The starting design was an antibody Fv modeled against a glutaredoxin domain-containing protein. All structures and binding outcomes described here were computed, not measured.

Target sequence: MKVEMYTLSTCPWCNKTKEFFKEKNIDFNYIDYDLADDEEKKRIIADMRQSAGQTSFPFVKIDDEVVVGYDIDKYEELIAKAS

Starting design: VH: QVQLQQSGADLVRPGASVKLSCTASGFKLKNQDIHWVKQRPEQGLEWIGRILPFYNEQKYAPKFQDKATLTADTSSNTAYLQLSSLTSEDTAVYYCGRLEFHASWGQGTTLTVSS VL: DIVMTQSQKLMSTSVGDRVSITCKASQIVRVKIAWYQQKPGQSPKPLIYLASLRDTGVPDRFTGSGSGTDFTLTINNVQSDDLADYFCLQAYQESATFGAGTKLELK

Structure prediction before any mutation:
Amino acid sequence: MKVEMYTLSTCPWCNKTKEFFKEKNIDFNYIDYDLADDEEKKRIIADMRQSAGQTSFPFVKIDDEVVVGYDIDKYEELIAKAS
Amino acid sequence: QVQLQQSGADLVRPGASVKLSCTASGFKLKNQDIHWVKQRPEQGLEWIGRILPFYNEQKYAPKFQDKATLTADTSSNTAYLQLSSLTSEDTAVYYCGRLEFHASWGQGTTLTVSS
Amino acid sequence: DIVMTQSQKLMSTSVGDRVSITCKASQIVRVKIAWYQQKPGQSPKPLIYLASLRDTGVPDRFTGSGSGTDFTLTINNVQSDDLADYFCLQAYQESATFGAGTKLELK
């Protein structure tokens, strides 16, 4: 199972989402949008708009599925599907 | 349709406490940070604090640390602002809202503190 | 405590003008800046978030720029409906503070 995120470094919901996957012992990668350079910021925004039509954080990819925002129920649903 | 509906105008005496409400529709309050903001007539906006309802976690501006208490009831989809030891300085319009992205503000509650 | 300074309290303009409203943070807030519009008797309306992204339904004549400490809201081709108060907001490190506002009025 592959988990990737776009986050903000000072976003409390982003931190709660990282804690959720850590407590489940699920490895994840993330990019803090607010710390990225201008070129990477543009790429992240384009990816978010193309894949979900939204630019909100946290932005969570679980395999081929996108969850916009903090949604534990949806994360658990997709984790169960991948098992 | 996303909406935040606030309680009606209130008139209270100095020294009392008041509890203002903010009910969400079109989204689940528990998954959103809810902010409270004070605006006095012809003055700017002052951030009071925010709550993370699912975790019952609050952060307050220093000025409001001993004045305001933020709570939420996720089963009724409602956030609350309690103001204590009211003075004339607390006379203002109070807003609840989501502030950063997908921002949505309630209509405001006018509080008047008068002898 | 992060102070947001809008040095212009009042700006006079004409329909069709370009105006720039500035906001300066007392410390680095990166891009966690939003801009709001407020008319008398109304709730603040969102315009810009994350320094430069327009909120839903905001005309493209409103643009936001800046990072770090210096931020600008630019209104191109000012319309009479744009005459309002404009506030910046920082939300860095899970707290927020507002600028004192800039009133935009007709000459």

Numbering runs sequentially along each chain; binder residues are marked heavy or light. The heavy chain covered the target's helical P12, W13 and K16 and loop residue Y70 with CDR-H2, while CDR-H3 reached L8, S56 and F57. The light chain lay across L8, T10 and T55 and a helical surface including Y33, D34, L35, K41 and I45.

## Candidate 1

The heavy edits were F to L at position 54, Y to E at 55 and F to W at 101; the light edit was V to N at 31. Heavy F54 had grazed the target's W13 and Y70, heavy Y55 had rested on W13, K16 and Y70, and heavy F101 on L8, S56 and F57. Light V31 had met D34 and K41.

Introduced together, these edits gave a severely compromised predicted affinity. No reliable pose emerged, though losing the ring at heavy 55 may have contributed.

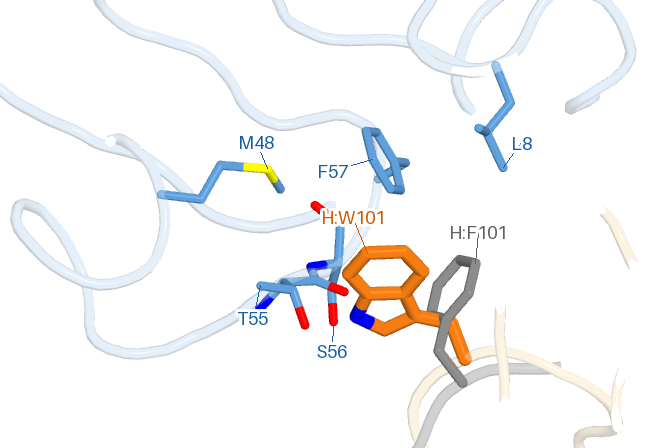
Heavy F to W at position 101, overlaid on the incumbent's pose near target L8, S56 and F57, with the old side chain gray, the new orange and target residues blue. In every panel, a dashed line is a polar contact in that particular model; the text counts only contacts that most of the models share.

## Candidate 2

Heavy D to G at position 33 and F to L at 101 joined light V to A at 31 and E to Y at 94. Heavy D33 had brushed the target's W13, heavy F101 had covered L8 and F57, and the light residues had touched D34, K41 and P12.

In the model, the combination appeared to impair binding greatly. Its placement was too uncertain to reveal why.

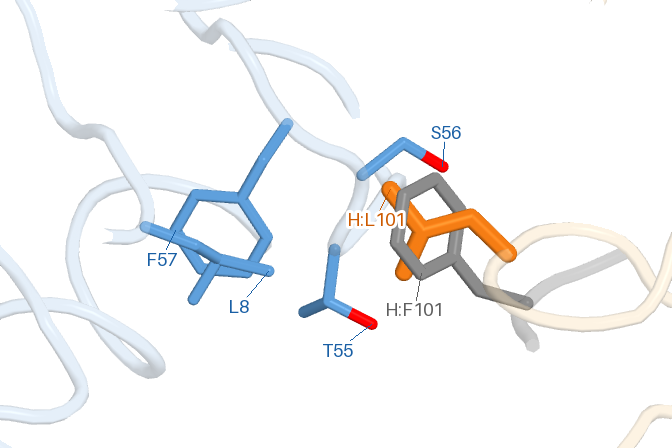
Heavy F to L at position 101, overlaid on the incumbent's pose near target L8, S56 and F57.

## Candidate 3

This candidate combined heavy K to R at position 30 and F to Y at 101 with light Y to R at 49 and E to P at 94. Heavy K30 had skimmed the target's W13 and D73, and framework residue light Y49 had hydrogen-bonded to T55; the other two had met the F57 patch and P12.

The variant was predicted to be a far weaker binder than the incumbent. No dependable pose was found.

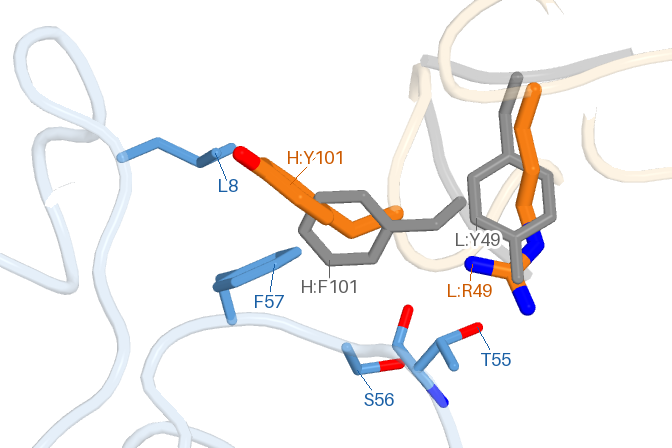
Heavy F to Y at position 101 and light Y to R at 49, overlaid on the incumbent's pose near target T55 and F57.

## Candidate 4

Heavy N to Y at position 31 and Y to F at 55 accompanied light L to Y at 50 and L to W at 53. Both heavy residues had bordered the target's W13 and Y70. Light L50 had lain against L8, Y33 and F57, and light L53 against I45.

The variant was thought to be much less able to bind. Its pose was unresolved, but three enlarged side chains could have crowded the interface.

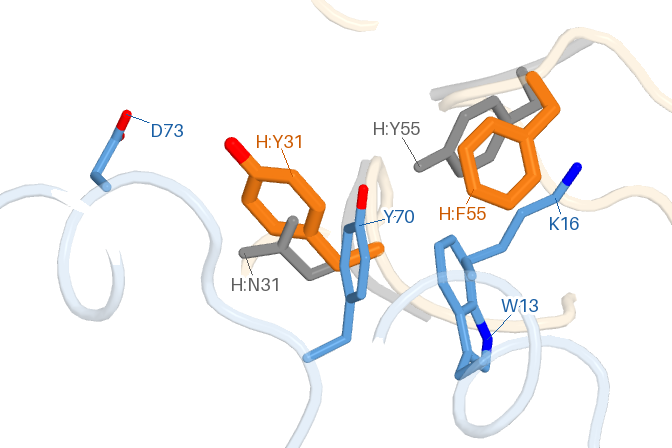
Heavy Y to F at position 55 and N to Y at 31, overlaid on the incumbent's pose near target W13 and Y70.

## Candidate 5

The edits were heavy K to L at position 30 and Q to Y at 32, with light Y to N at 92 and Q to S at 93. The heavy pair had grazed the target's W13; light Y92 had leaned on T10, which light Q93 just reached.

This variant probably bound far worse, by prediction. Without a trustworthy pose, the cause stayed open.

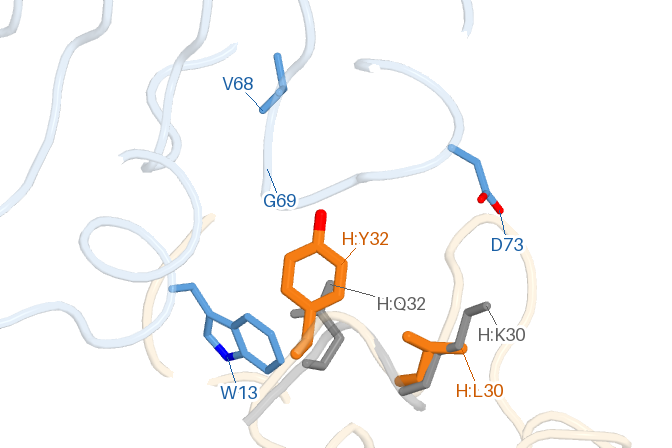
Heavy Q to Y at position 32 and K to L at 30, near target W13 and D73.

## Candidate 6

The sole edit was heavy N to F at position 31, in CDR-H1, where asparagine had faintly touched the target's W13 and Y70.

Introduced alone, it sharply compromised the computed affinity and left no credible pose. A bulky ring probably fitted poorly here, even beside aromatic neighbors.

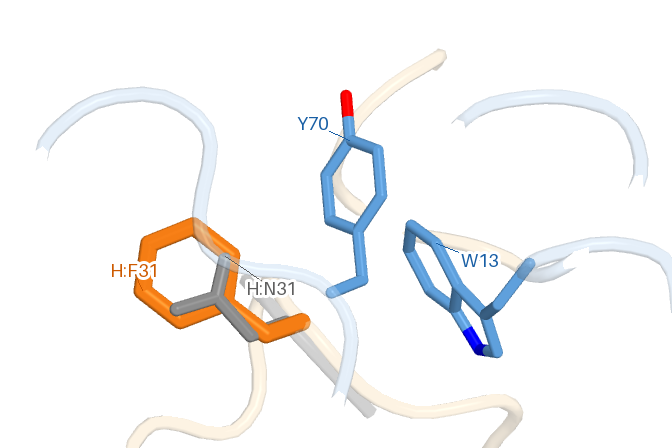
Heavy N to F at position 31, overlaid on the incumbent's pose near target W13 and Y70.

## Candidate 7

Heavy F to N at position 101 replaced the CDR-H3 ring lying against the target's L8, S56 and F57.

As modeled, the edit appeared to impair binding. Asparagine kept only the S56 contact, apparently giving up nonpolar packing without a compensating bond.

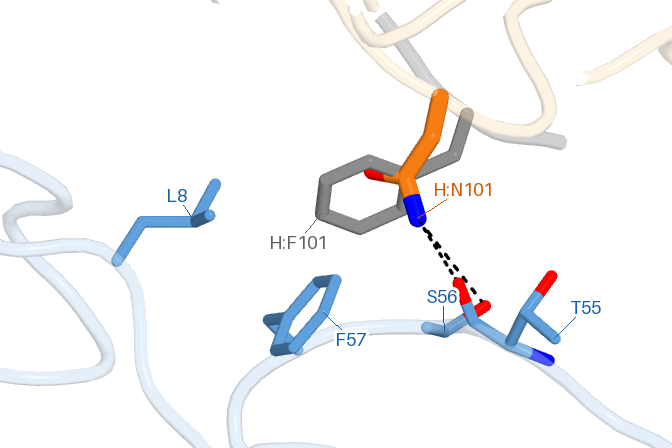
Heavy F to N at position 101, near target L8, S56 and F57.

## Candidate 8

Heavy R to K at position 50, L to P at 52 and E to P at 57 came with light Y to A at 49. Heavy R50 had brushed the target's P12, heavy L52 had covered P12 and W13, and heavy E57 had formed a salt bridge with K16. Light Y49 had bonded to T55.

This was a much weaker predicted binder than the incumbent, with no settled pose. Prolines may have distorted CDR-H2, and the acidic partner for K16 was gone.

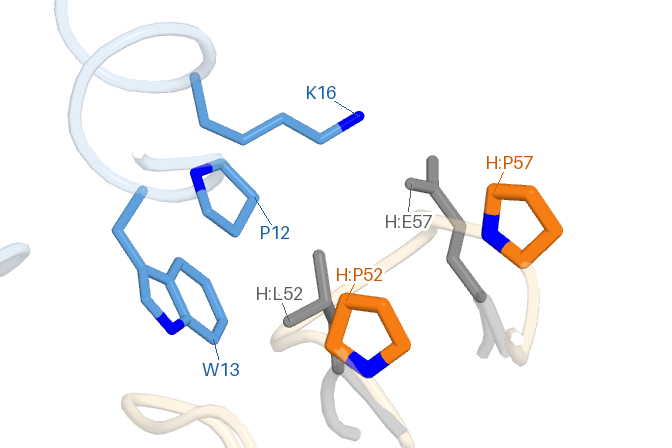
Heavy L to P at position 52 and E to P at 57, overlaid on the incumbent's pose near target P12, W13 and K16.

## Candidate 9

Heavy D to M at position 33, E to S at 57 and F to W at 101 joined light Y to W at 49. The original residues had reached the target's W13, K16, F57 patch and T55, respectively.

The variant was expected to be far less able to bind. It could not be placed reliably, although removing the groups that bonded to K16 and T55 was a plausible cost.

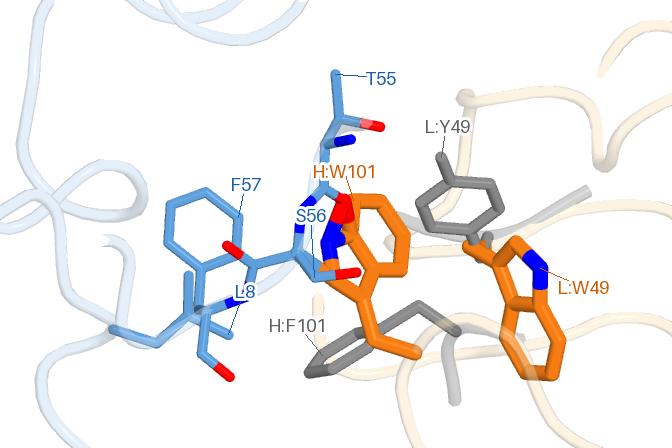
Heavy F to W at position 101 and light Y to W at 49, near target T55 and F57.

## Candidate 10

Light K to F at position 32 replaced a CDR-L1 lysine hydrogen-bonded to the target's T10.

The variant probably bound better, according to the model, and became the incumbent. The ring settled against L8 and D34, while light R30 gained a hydrogen bond to S9 and a salt bridge with D34. Covering L8 with a nonpolar group, helped by those neighboring bonds, seemed to outweigh the lost bond.

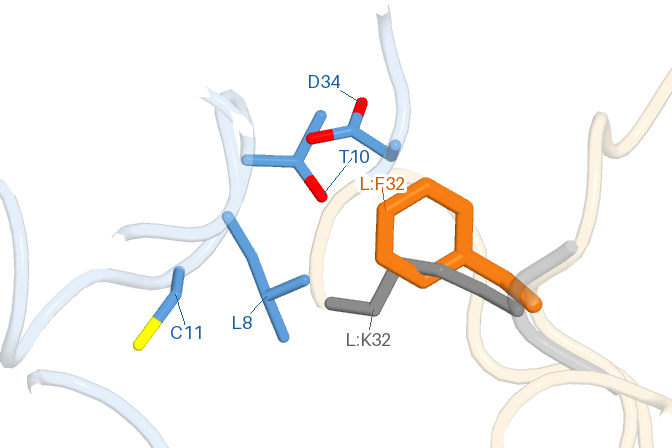
Light K to F at position 32, near target L8, T10 and D34.

## Candidate 11

Heavy K to Q at position 30, Y to D at 55 and F to L at 101 accompanied light L to F at 53. In the new incumbent, heavy K30 had paired with the target's D73; the others had contacted the W13 patch, the F57 patch and I45, respectively.

Together the edits gave a greatly compromised predicted affinity and no convincing pose. As in candidate 1, an acid replacing the ring at heavy 55 was one suspect.

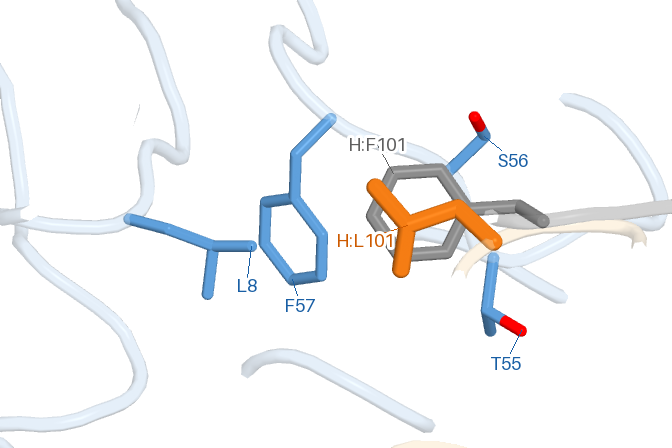
Heavy F to L at position 101, near target L8, S56 and F57.

## Candidate 12

The edits were heavy Q to K at position 32 and F to E at 101, with light A to Y at 91 and E to N at 94. Heavy Q32 had grazed the target's W13, and heavy F101 had covered L8, S56 and F57. Light A91 had lacked steady contact, and light E94 had touched P12.

The modeled combination appeared to enhance binding, and all four edits were carried forward. Heavy E101 kept S56 and hydrogen-bonded to the F57 backbone; the other positions' contacts were unchanged. That bond, which asparagine had not made, might have offset the lost ring, but no edit was isolated.

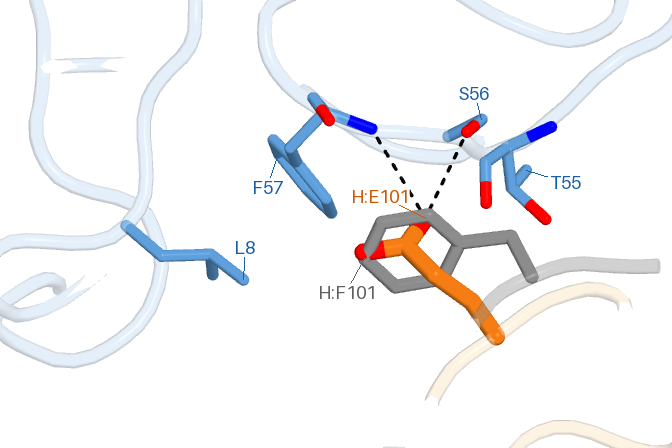
Heavy F to E at position 101, near target S56 and F57.

## Candidate 13

All edits were on the light chain: L to F at position 50, L to I at 53, Y to R at 92 and N to Q at 94. The old residues had rested, respectively, on the target's L8, Y33 and F57; on I45; on T10; and on P12.

The variant was a weaker predicted binder than the incumbent. Most contacts persisted, but light R92 traded packing on T10 for a backbone hydrogen bond. Elsewhere, heavy K30 lost D73, heavy D33 lost its packing on W13, and light Y49 lost a bond to the T55 backbone, suggesting a shifted fit.

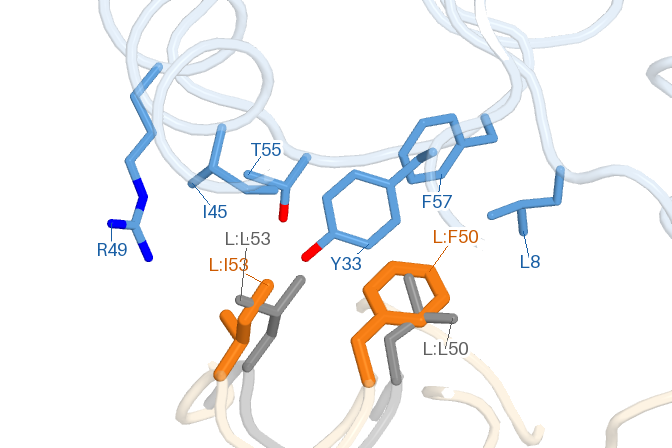
Light L to F at position 50 and L to I at 53, near target Y33, I45 and F57.

## Candidate 14

Heavy N to W at position 31 and E to K at 101 joined light L to N at 50 and N to I at 94. Heavy N31 had lain on the target's Y70 and heavy E101 had bonded to F57; the light residues had met the L8 and Y33 patch and P12.

The variant was thought to be much less able to bind, and its pose was indeterminate. Bulk at heavy 31 and charge reversal at heavy 101 were both possible causes.

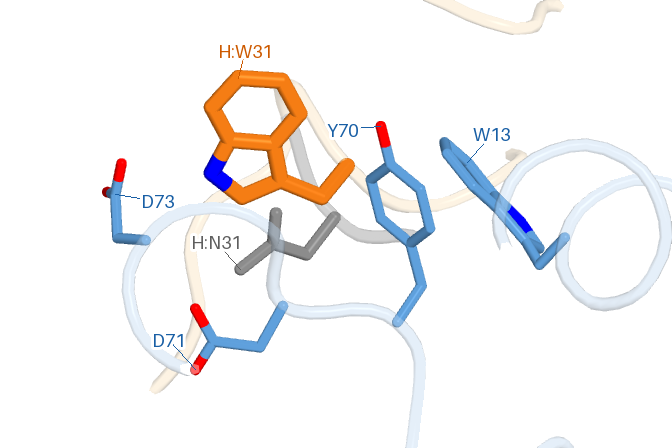
Heavy N to W at position 31, overlaid on the incumbent's pose near target W13 and Y70.

## Candidate 15

Heavy D to S at position 33 and Y to F at 55 came with light R to Y at 30 and F to L at 32. Heavy D33 had touched and hydrogen-bonded to the target's W13, and heavy Y55 had done likewise with Y70. Light R30 had engaged S9, D34 and L35, and light F32 had covered L8 and D34.

This variant probably bound better, as computed, and became the incumbent. Heavy S33 retained the W13 bond, heavy F55 still covered W13, K16 and Y70, light Y30 lay on D34 and L35, and light L32 kept its predecessor's contacts. Heavy N31 gained a bond to the Y70 backbone and heavy P53 reached W13, although several polar links, including the D34 and D73 salt bridges, disappeared. A closer fit around W13 and Y70 may have compensated.

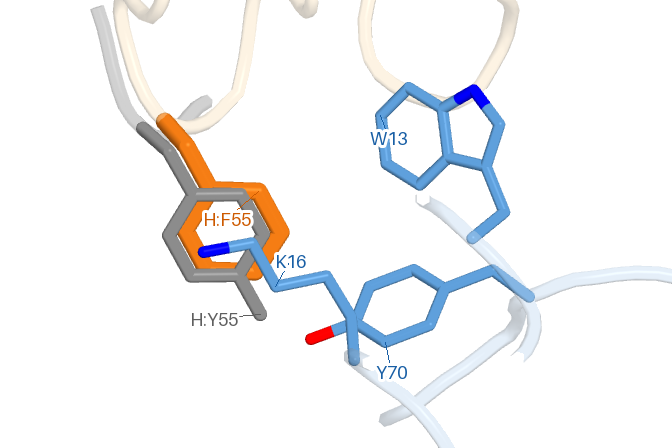
Heavy Y to F at position 55, near target W13, K16 and Y70.

## Candidate 16

Heavy N to L at position 31, S to G at 33 and F to L at 55 accompanied light Y to F at 92. Heavy N31 and S33 had hydrogen-bonded to the target's Y70 and W13, heavy F55 had covered both, and light Y92 had touched T10.

Introduced together, the edits severely compromised predicted affinity. No firm pose remained, perhaps because the polar groups and ring around W13 and Y70 were removed at once.

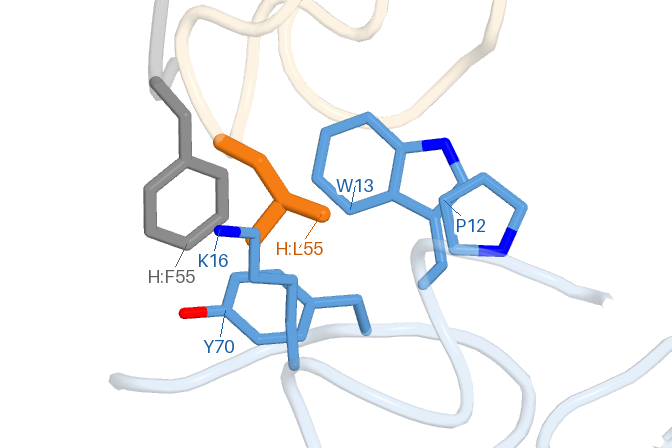
Heavy F to L at position 55, overlaid on the incumbent's pose near target W13, K16 and Y70.

## What the target favored

Candidate 15 was the best design, with a confidently modeled interface and far better predicted binding than the start. It carried heavy K32, S33, F55 and E101, and light Y30, L32, Y91 and N94.

Final design: VH: QVQLQQSGADLVRPGASVKLSCTASGFKLKNKSIHWVKQRPEQGLEWIGRILPFFNEQKYAPKFQDKATLTADTSSNTAYLQLSSLTSEDTAVYYCGRLEEHASWGQGTTLTVSS VL: DIVMTQSQKLMSTSVGDRVSITCKASQIVYVLIAWYQQKPGQSPKPLIYLASLRDTGVPDRFTGSGSGTDFTLTINNVQSDDLADYFCLQYYQNSATFGAGTKLELK

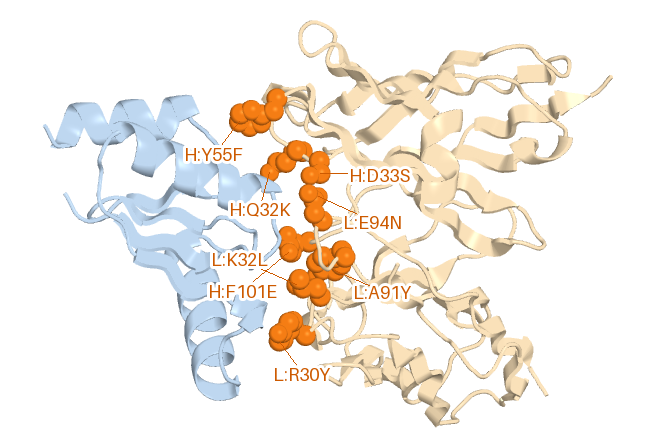
The final complex, with the target pale blue, the binder pale orange and side chains differing from the start as orange spheres.

The predictions favored surrounding the target's W13 and Y70 with an aromatic ring at heavy 55, nonpolar heavy L52, P53 and F54, and small hydrogen-bonding residues at heavy 31 and 33. Acidic heavy E57 complemented K16. On the light chain, they favored a nonpolar residue at 32 against L8, the only gain traced to a single edit. Light leucines at 50 and 53 covered Y33 and I45, and tyrosines at 30, 49 and 92 met L35, T55 and T10. Heavy 101 was less settled: glutamate arrived with a gain but was not among the final contacts.

The clearest things to avoid were phenylalanine at heavy 31 and asparagine at heavy 101, each unfavorable alone. Other large residues at heavy 31, nonaromatic ones at heavy 55 and loss of heavy E57 also accompanied steep predicted losses, though always alongside other edits.